# Side-chain swaps in a minibinder against a Pseudomonas Knr4/Smi1-like protein

The target is a Knr4/Smi1-like domain-containing protein from Pseudomonas.

Target sequence: MELKIVGQISAPPIEATTSLERYCRVKLPQDFIEFLQYGNGGIPEKNLFMHEGTDRLIERFLPVMLDPNSEDIGEYDISVVMTALDSRLGDDPDEIGCKLIPFAALFSGDFLCLDFRKNAECPEVVLWDHNQSDDFAPHTEPVAPSFADFKTLLFT

Starting binder sequence: MSEEEEEERSSSSEEDKEKYRRKMLYEFSILFDQAKEVIEEIKEVIESSDDDDDDDEEEKKKKLEKLGRKLVRVLFRMAFILGEYLENLR

Predicted starting complex, target first:
Amino acid sequence: MELKIVGQISAPPIEATTSLERYCRVKLPQDFIEFLQYGNGGIPEKNLFMHEGTDRLIERFLPVMLDPNSEDIGEYDISVVMTALDSRLGDDPDEIGCKLIPFAALFSGDFLCLDFRKNAECPEVVLWDHNQSDDFAPHTEPVAPSFADFKTLLFT
Amino acid sequence: MSEEEEEERSSSSEEDKEKYRRKMLYEFSILFDQAKEVIEEIKEVIESSDDDDDDDEEEKKKKLEKLGRKLVRVLFRMAFILGEYLENLR
């Protein structure tokens, strides 16, 4: 299932996704890699999903790019966002990499993340709550069992 | 494989490496600013105390420990990016 996306940039070169995987010590799921080919950094036309009885609004999917300085949306780059959130994404300061990878920004300041903490081969989609998260204490709530399943939750 | 194809492929790969190095420096710059900010927070905590209250000392220790762990994580990320940068130069 392909989402209708606007404002996307060019698909990431393999070096950009490989670097992200190397830092996080994960393998990005194939459905997410395929999405980056057509929807990199874009805004879905169906931009709402329901979570715990409340409609949540997606601001944009986060891009993966080689040169954030050369793009207007460079501050949304996944690696840049992970840098900005830093210790608020990780439970253990001694752990190499990061097992919560943000992939979409919400207008609330929250993020949707691929969560590799429970099953590294099949990451689920969780909501990372910026108000309830703290250094080394991320607060997450389940949203969907996969990126592919998450896409089916989107509506207008 | 022709000589032109090998040259084009090699040149394209080198362009991607250069773009990637610029991204690493961009992220390193952001991390450097974060490290400075955490260090300033640590200084403020150390300099703010002149109380005799034991409860304040315990809270101060907890705050300093948390800030120290945050700084270690930032420095580790900076070191990781430098290692990637050096590997990319080869």

All structures and binding outcomes here are computed from modelled complexes, not measured.

(1) Here p.Leu31Glu is examined, with the starting binder as the baseline. Leu31, in the binder's first helix, rests against target Thr83. Predicted binding is diminished by the swap, and the baseline stands. The mutant cannot be placed reliably on the target, perhaps because a carboxylate is costly to bury where leucine makes a nonpolar contact.

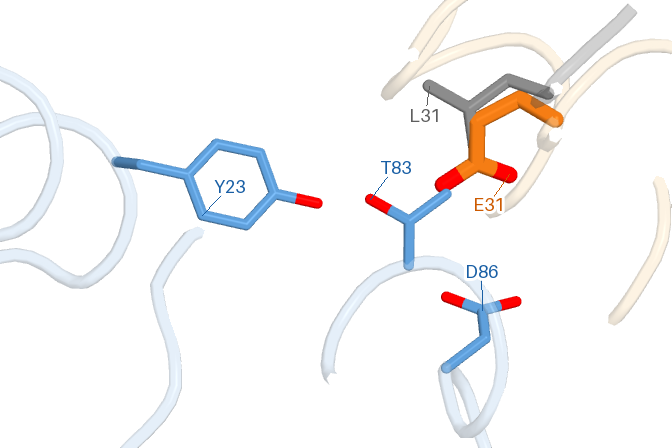
The p.Leu31Glu swap, with the old side chain in gray, the new one in orange, and target Tyr23, Thr83 and Asp86 in blue. In every panel, a dashed line is a polar contact in that particular model; the text goes by what most predictions agree on, which may be fewer bonds.

(2) This mutant carries p.Arg73Trp and p.Glu84Ala in the second helix. Arg73 forms a salt bridge with target Asp86 and touches Ser87 and Phe136, while Glu84 pairs with target Arg22. The binder is now predicted to bind less readily, and both swaps are dropped. No dependable complex emerges. Losing the charge pairs is a plausible cause, though neither swap is isolated.

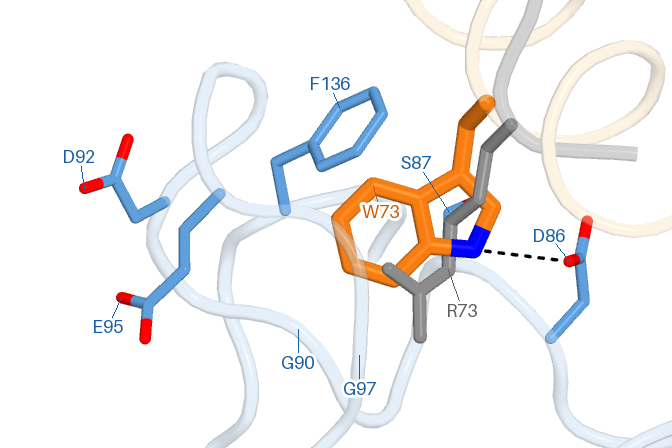
The p.Arg73Trp swap near target Asp86, Ser87 and Phe136.

(3) The swaps p.Glu27Tyr and p.Lys66Tyr alter both helices. Glu27 touches target Ser79 near the like-charged Asp77, and Lys66 pairs with target Asp134 while contacting Asp135. The modelled interaction suffers greatly, leaving the baseline unchanged. The mutant has no convincing bound arrangement; one or both rings may be too bulky.

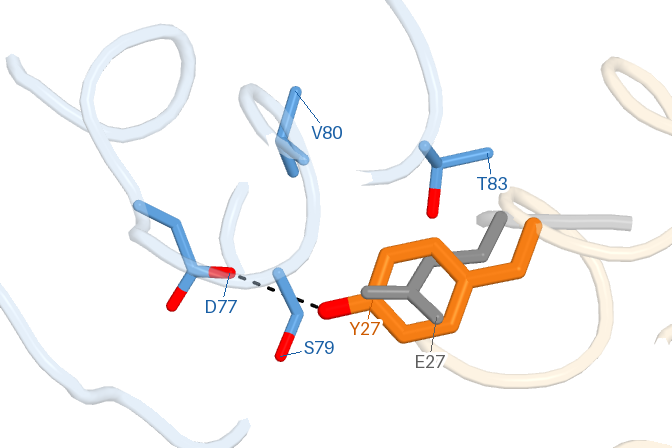
The p.Glu27Tyr swap with target Asp77, Ser79, Val80 and Thr83.

(4) Here p.Lys23Arg and p.Tyr26Ala are examined. Binder Lys23 pairs with target Asp77, hydrogen-bonds to the Met65 backbone and lies against Leu66 and Pro68. Tyr26 covers target Pro68, Asn69 and Val80. Predicted binding is diminished, and neither swap is kept. Placement becomes uncertain: arginine may fit the lysine site poorly, or alanine may leave too little packing.

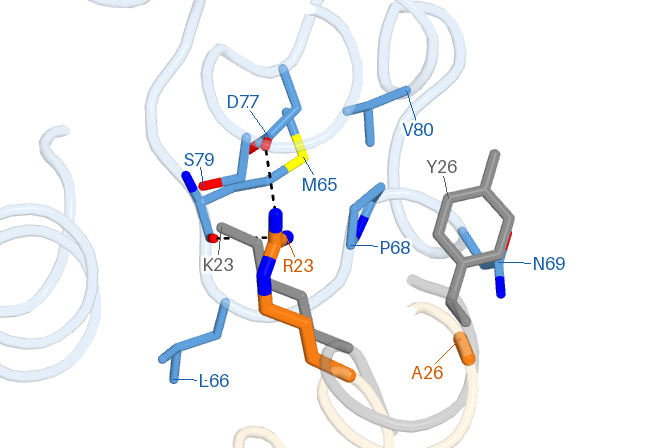
The p.Lys23Arg and p.Tyr26Ala swaps near target Met65, Pro68, Asp77 and Val80.

(5) This mutant carries p.Lys66Ile and p.Ile81Phe in the second helix. Lys66 contacts target Asp134 and Asp135, whereas Ile81 has no consistent partner. The binder is now predicted to bind far more readily and becomes the baseline. Phe81 settles against target Tyr23, while Ile66 gives up the salt bridge and only grazes target Asp135 and Phe136. Binder Lys23 and Glu27 gain hydrogen bonds to target Ser79, and Glu27 also to the target's Val80 backbone. Aromatic packing may help seat the helices, though this mutant alone cannot apportion the gain.

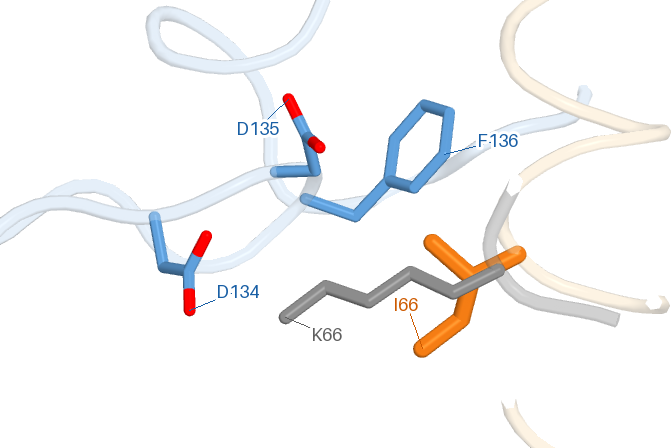
The p.Lys66Ile swap with target Asp134, Asp135 and Phe136.

(6) The swaps p.Arg69Leu and p.Lys70Trp replace neighbouring positive residues. Arg69 lies on target Pro93 and Phe136 and pairs with Asp94, while Lys70 pairs with target Asp135. The modelled interaction suffers greatly, and the baseline is retained. No reliable complex forms, suggesting that these acidic target loops accommodate at least one of the hydrophobic replacements poorly.

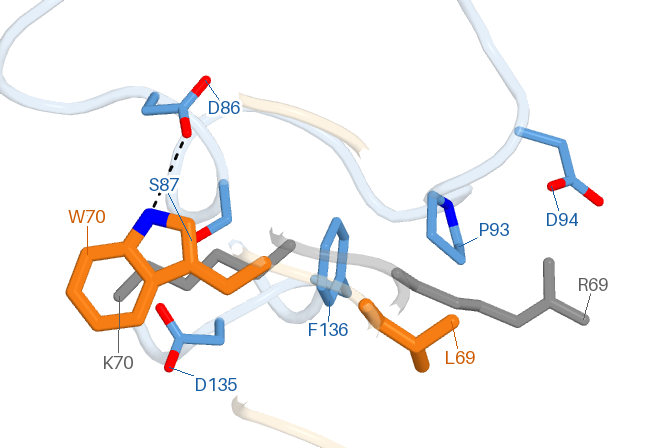
The p.Arg69Leu and p.Lys70Trp swaps near target Pro93, Asp94, Asp135 and Phe136.

(7) Here p.Leu31Ile and p.Arg73Phe are examined. Leu31 touches target Thr83; Arg73 pairs with target Asp86, bonds to the Glu95 backbone and contacts Phe136. Predicted binding is diminished, so both are discarded. Ile31 still meets Thr83, and Phe73 lies against target Asp86, Ser87 and Phe136. The ring cannot supply arginine's charge or hydrogen bonds, which probably contributes.

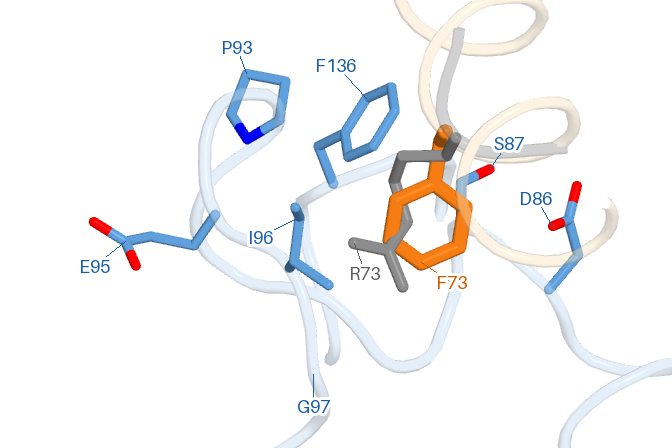
The p.Arg73Phe swap near target Asp86, Ser87, Glu95 and Phe136.

(8) This mutant carries p.Lys19Val and p.Lys70Arg. Lys19 runs along target Leu66 and Asp67, and Lys70 pairs with target Asp135. The binder is now expected to bind far less readily, and the baseline holds. Yet those contacts persist, and Arg70 also reaches target Ser87 and Phe136, so the contacts do not explain the loss.

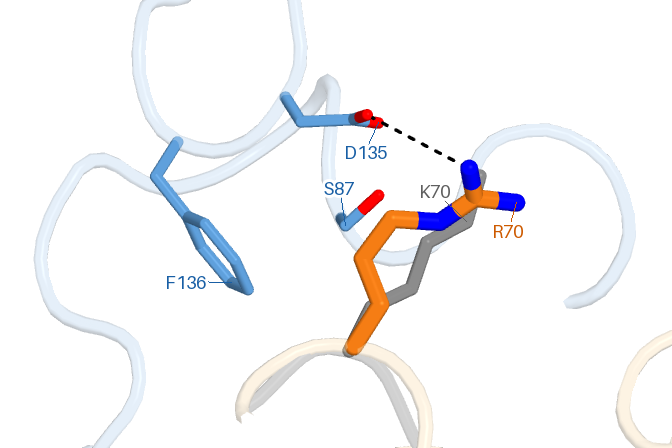
The p.Lys70Arg swap with target Ser87, Asp135 and Phe136.

(9) The swaps p.Lys19Tyr, p.Ile66Ala and p.Arg77Lys come together. Lys19 touches target Leu66 and Asp67, and Ile66 brushes target Asp135 and Phe136. Arg77 rests on target Tyr23 and hydrogen-bonds to the backbones of Tyr23, Ile96 and Gly97. The modelled interaction suffers greatly, and none is kept. Tyr19 retains only Leu66, Ala66 skims Phe136, and Lys77 trades the backbone bonds for a salt bridge with target Asp86. Binder Tyr20 also leaves target Leu66, and binder Lys23 loses its bond to target Ser79. Lysine may be unable to replace arginine's branched array of donors, but the other swaps could matter too.

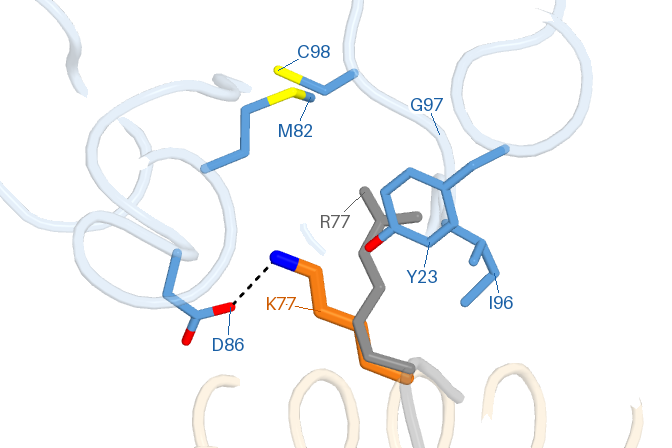
The p.Arg77Lys swap near target Tyr23, Asp86, Ile96 and Gly97.

(10) Here p.Phe81Met is examined, changing the ring that lies against target Tyr23. Predicted binding is diminished, and Phe81 stays. Met81 finds no lasting contact. Binder Arg77 gains contact with target Thr83, but binder Phe80 parts from target Arg22, and binder Lys23 loses its bond to target Ser79. This isolated swap supports a role for aromatic packing in the gain of mutant 5.

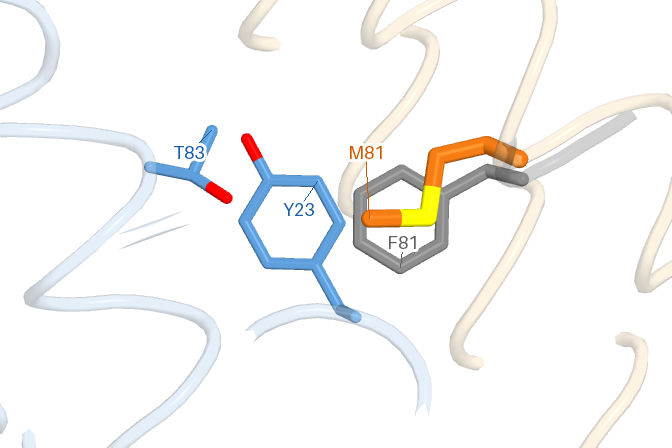
The p.Phe81Met swap with target Tyr23 and Thr83.

(11) This mutant carries p.Lys19Glu, reversing the charge of a residue that touches target Leu66 and Asp67. The binder is now predicted to bind far less readily, and the swap is dropped. The binder shifts, Glu19 has no stable partner, and binder Tyr20 leaves target Leu66. Repulsion from Asp67 is a likely cause.

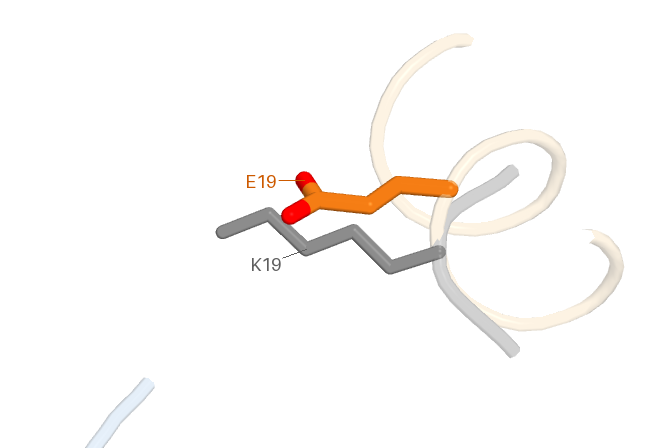
The p.Lys19Glu swap, with the old binder laid onto the new pose and no target residue near enough to draw.

(12) The swap p.Arg69Ala shortens a side chain that contacts target Pro93 and Phe136 and pairs with Asp94. The modelled interaction suffers greatly, so Arg69 remains. Ala69 makes no sustained contact, and the binder moves, separating its Lys19 from target Leu66 and breaking its Lys23 bond to target Ser79. A long side chain here appears to steady the whole interface.

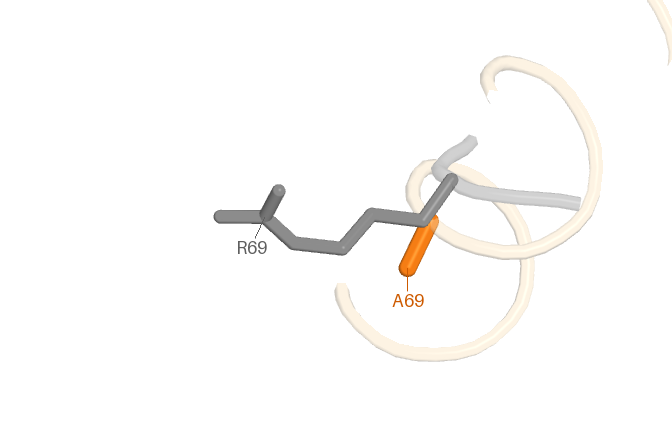
The p.Arg69Ala swap, with the old binder superposed on the new pose and no target residue within drawing range.

(13) Here p.Ile30Val and p.Leu31Ile are examined; both original residues press against target Thr83. Predicted binding is greatly diminished, and the baseline stands. Both replacements still touch Thr83, leaving the result unexplained by contacts. A subtle change in fit or helix stability is possible.

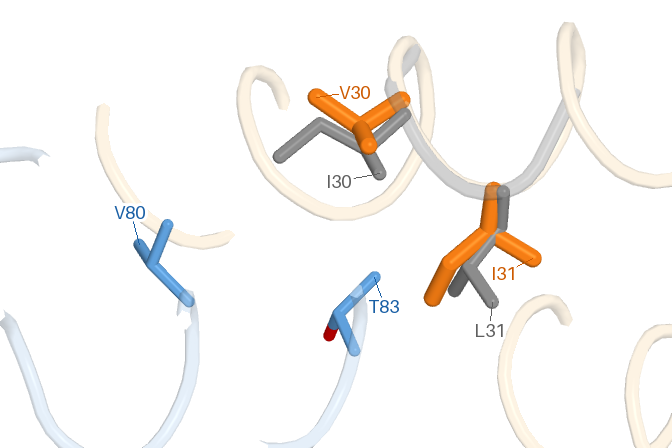
The p.Ile30Val and p.Leu31Ile swaps with target Val80 and Thr83.

(14) This mutant carries p.Glu27Gln. Glu27 hydrogen-bonds to target Ser79, Thr83 and the Val80 backbone, but sits near the negative Asp77. The binder is now predicted to bind more readily and becomes the baseline. Gln27 bonds to Thr83 and to both the side chain and backbone of Ser79, while still touching Val80. Binder Arg73 gains a bond to the target's Pro93 backbone. The amide probably relieves repulsion while preserving size and hydrogen bonding.

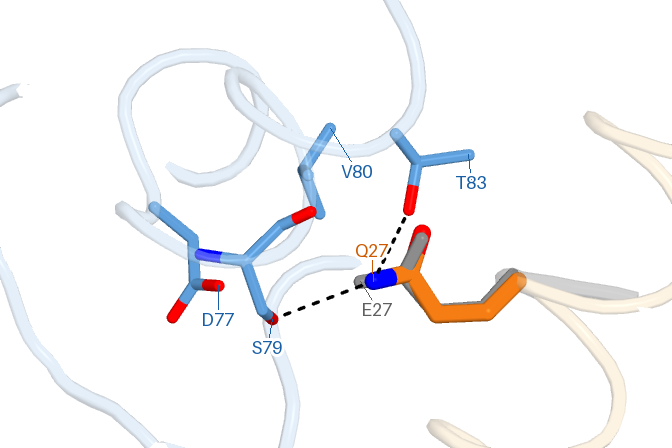
The p.Glu27Gln swap with target Asp77, Ser79, Val80 and Thr83.

(15) The swaps p.Asp16Asn and p.Arg69Lys are combined. Asp16 touches target Leu66, and Arg69 engages target Pro93, Asp94 and Phe136. The modelled interaction is essentially unaffected, and the baseline is kept. Both new residues preserve the packing, although Lys69 lacks the Asp94 salt bridge. Unless Asn16 compensates, reaching Pro93 and Phe136 seems more important than that bridge.

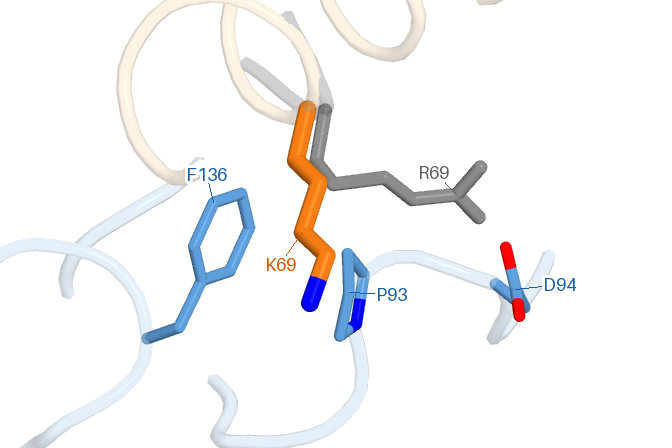
The p.Arg69Lys swap with target Pro93, Asp94 and Phe136.

(16) Here p.Tyr20Leu, p.Met24Tyr and p.Tyr26Ile are examined in the first helix. Tyr20 hydrogen-bonds to target Ser19 and Arg22 and touches Leu66. Met24 scarcely reaches target Ser19, and Tyr26 covers target Pro68, Asn69 and Val80. Predicted binding is enhanced, and all three enter the baseline. Leu20 lies against Ser19 and Leu66, Tyr24 hydrogen-bonds to Ser19, and Ile26 retains Pro68. Binder Arg22 gains packing with target Asp67, and binder Gln34 bonds to the target's Ala84 backbone. Binder Gln27 moves its packing from target Val80 to Thr83, and both it and binder Lys23 lose bonds to the target's Ser79 side chain. Dividing packing and hydrogen bonding between positions 20 and 24 may improve the fit, but no single swap can be credited.

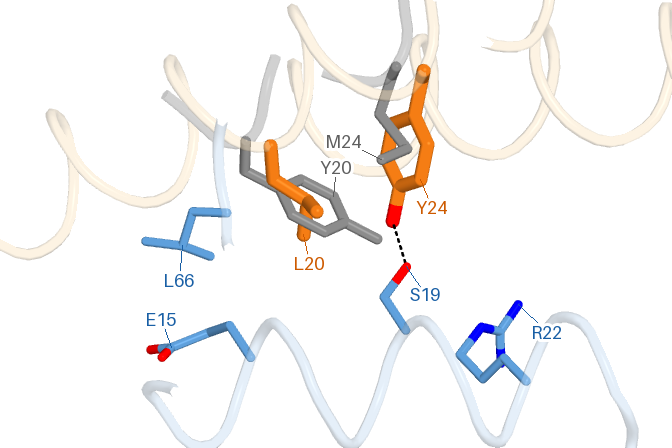
The p.Tyr20Leu and p.Met24Tyr swaps with target Glu15, Ser19, Arg22 and Leu66.

Mutant 16 is the best design overall, with a confidently modelled interface and far better predicted binding than the start. It carries p.Tyr20Leu, p.Met24Tyr, p.Tyr26Ile, p.Glu27Gln, p.Lys66Ile and p.Ile81Phe.

Final binder sequence: MSEEEEEERSSSSEEDKEKLRRKYLIQFSILFDQAKEVIEEIKEVIESSDDDDDDDEEEKKKKLEILGRKLVRVLFRMAFFLGEYLENLR

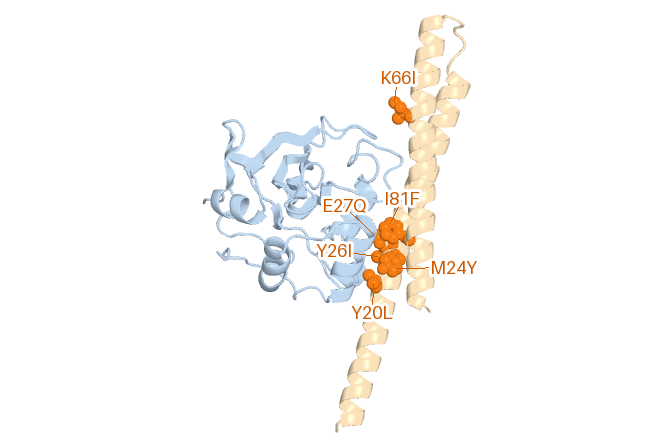
The final complex, with the target in pale blue, the binder in pale orange and side chains that differ from the start as orange spheres.

The predictions favor long, positive binder side chains facing the target's acidic loops. These are Lys19 and Lys23 near target Asp67 and Asp77, Lys70 at target Asp135, and Arg73 and Arg77 at target Asp86 and nearby loop backbone. Binder position 69 appears to need the reach of arginine or lysine toward target Pro93 and Phe136.

Against the target's helices, they favor a neutral amide at binder position 27, retention of Ile30 and Leu31 on target Thr83, and an aromatic ring at position 81 on target Tyr23. Binder Leu20, Tyr24 and Ile26 are favored as a set, providing nonpolar packing and a hydrogen bond to target Ser19.

They disfavor glutamate at binder positions 19, 27 and 31, alanine at 69 and methionine at 81. Aromatic replacements at 70 and 73 also fare poorly, as do conservative swaps at 30, 31, 70 and 77, although that evidence comes only from combined mutants.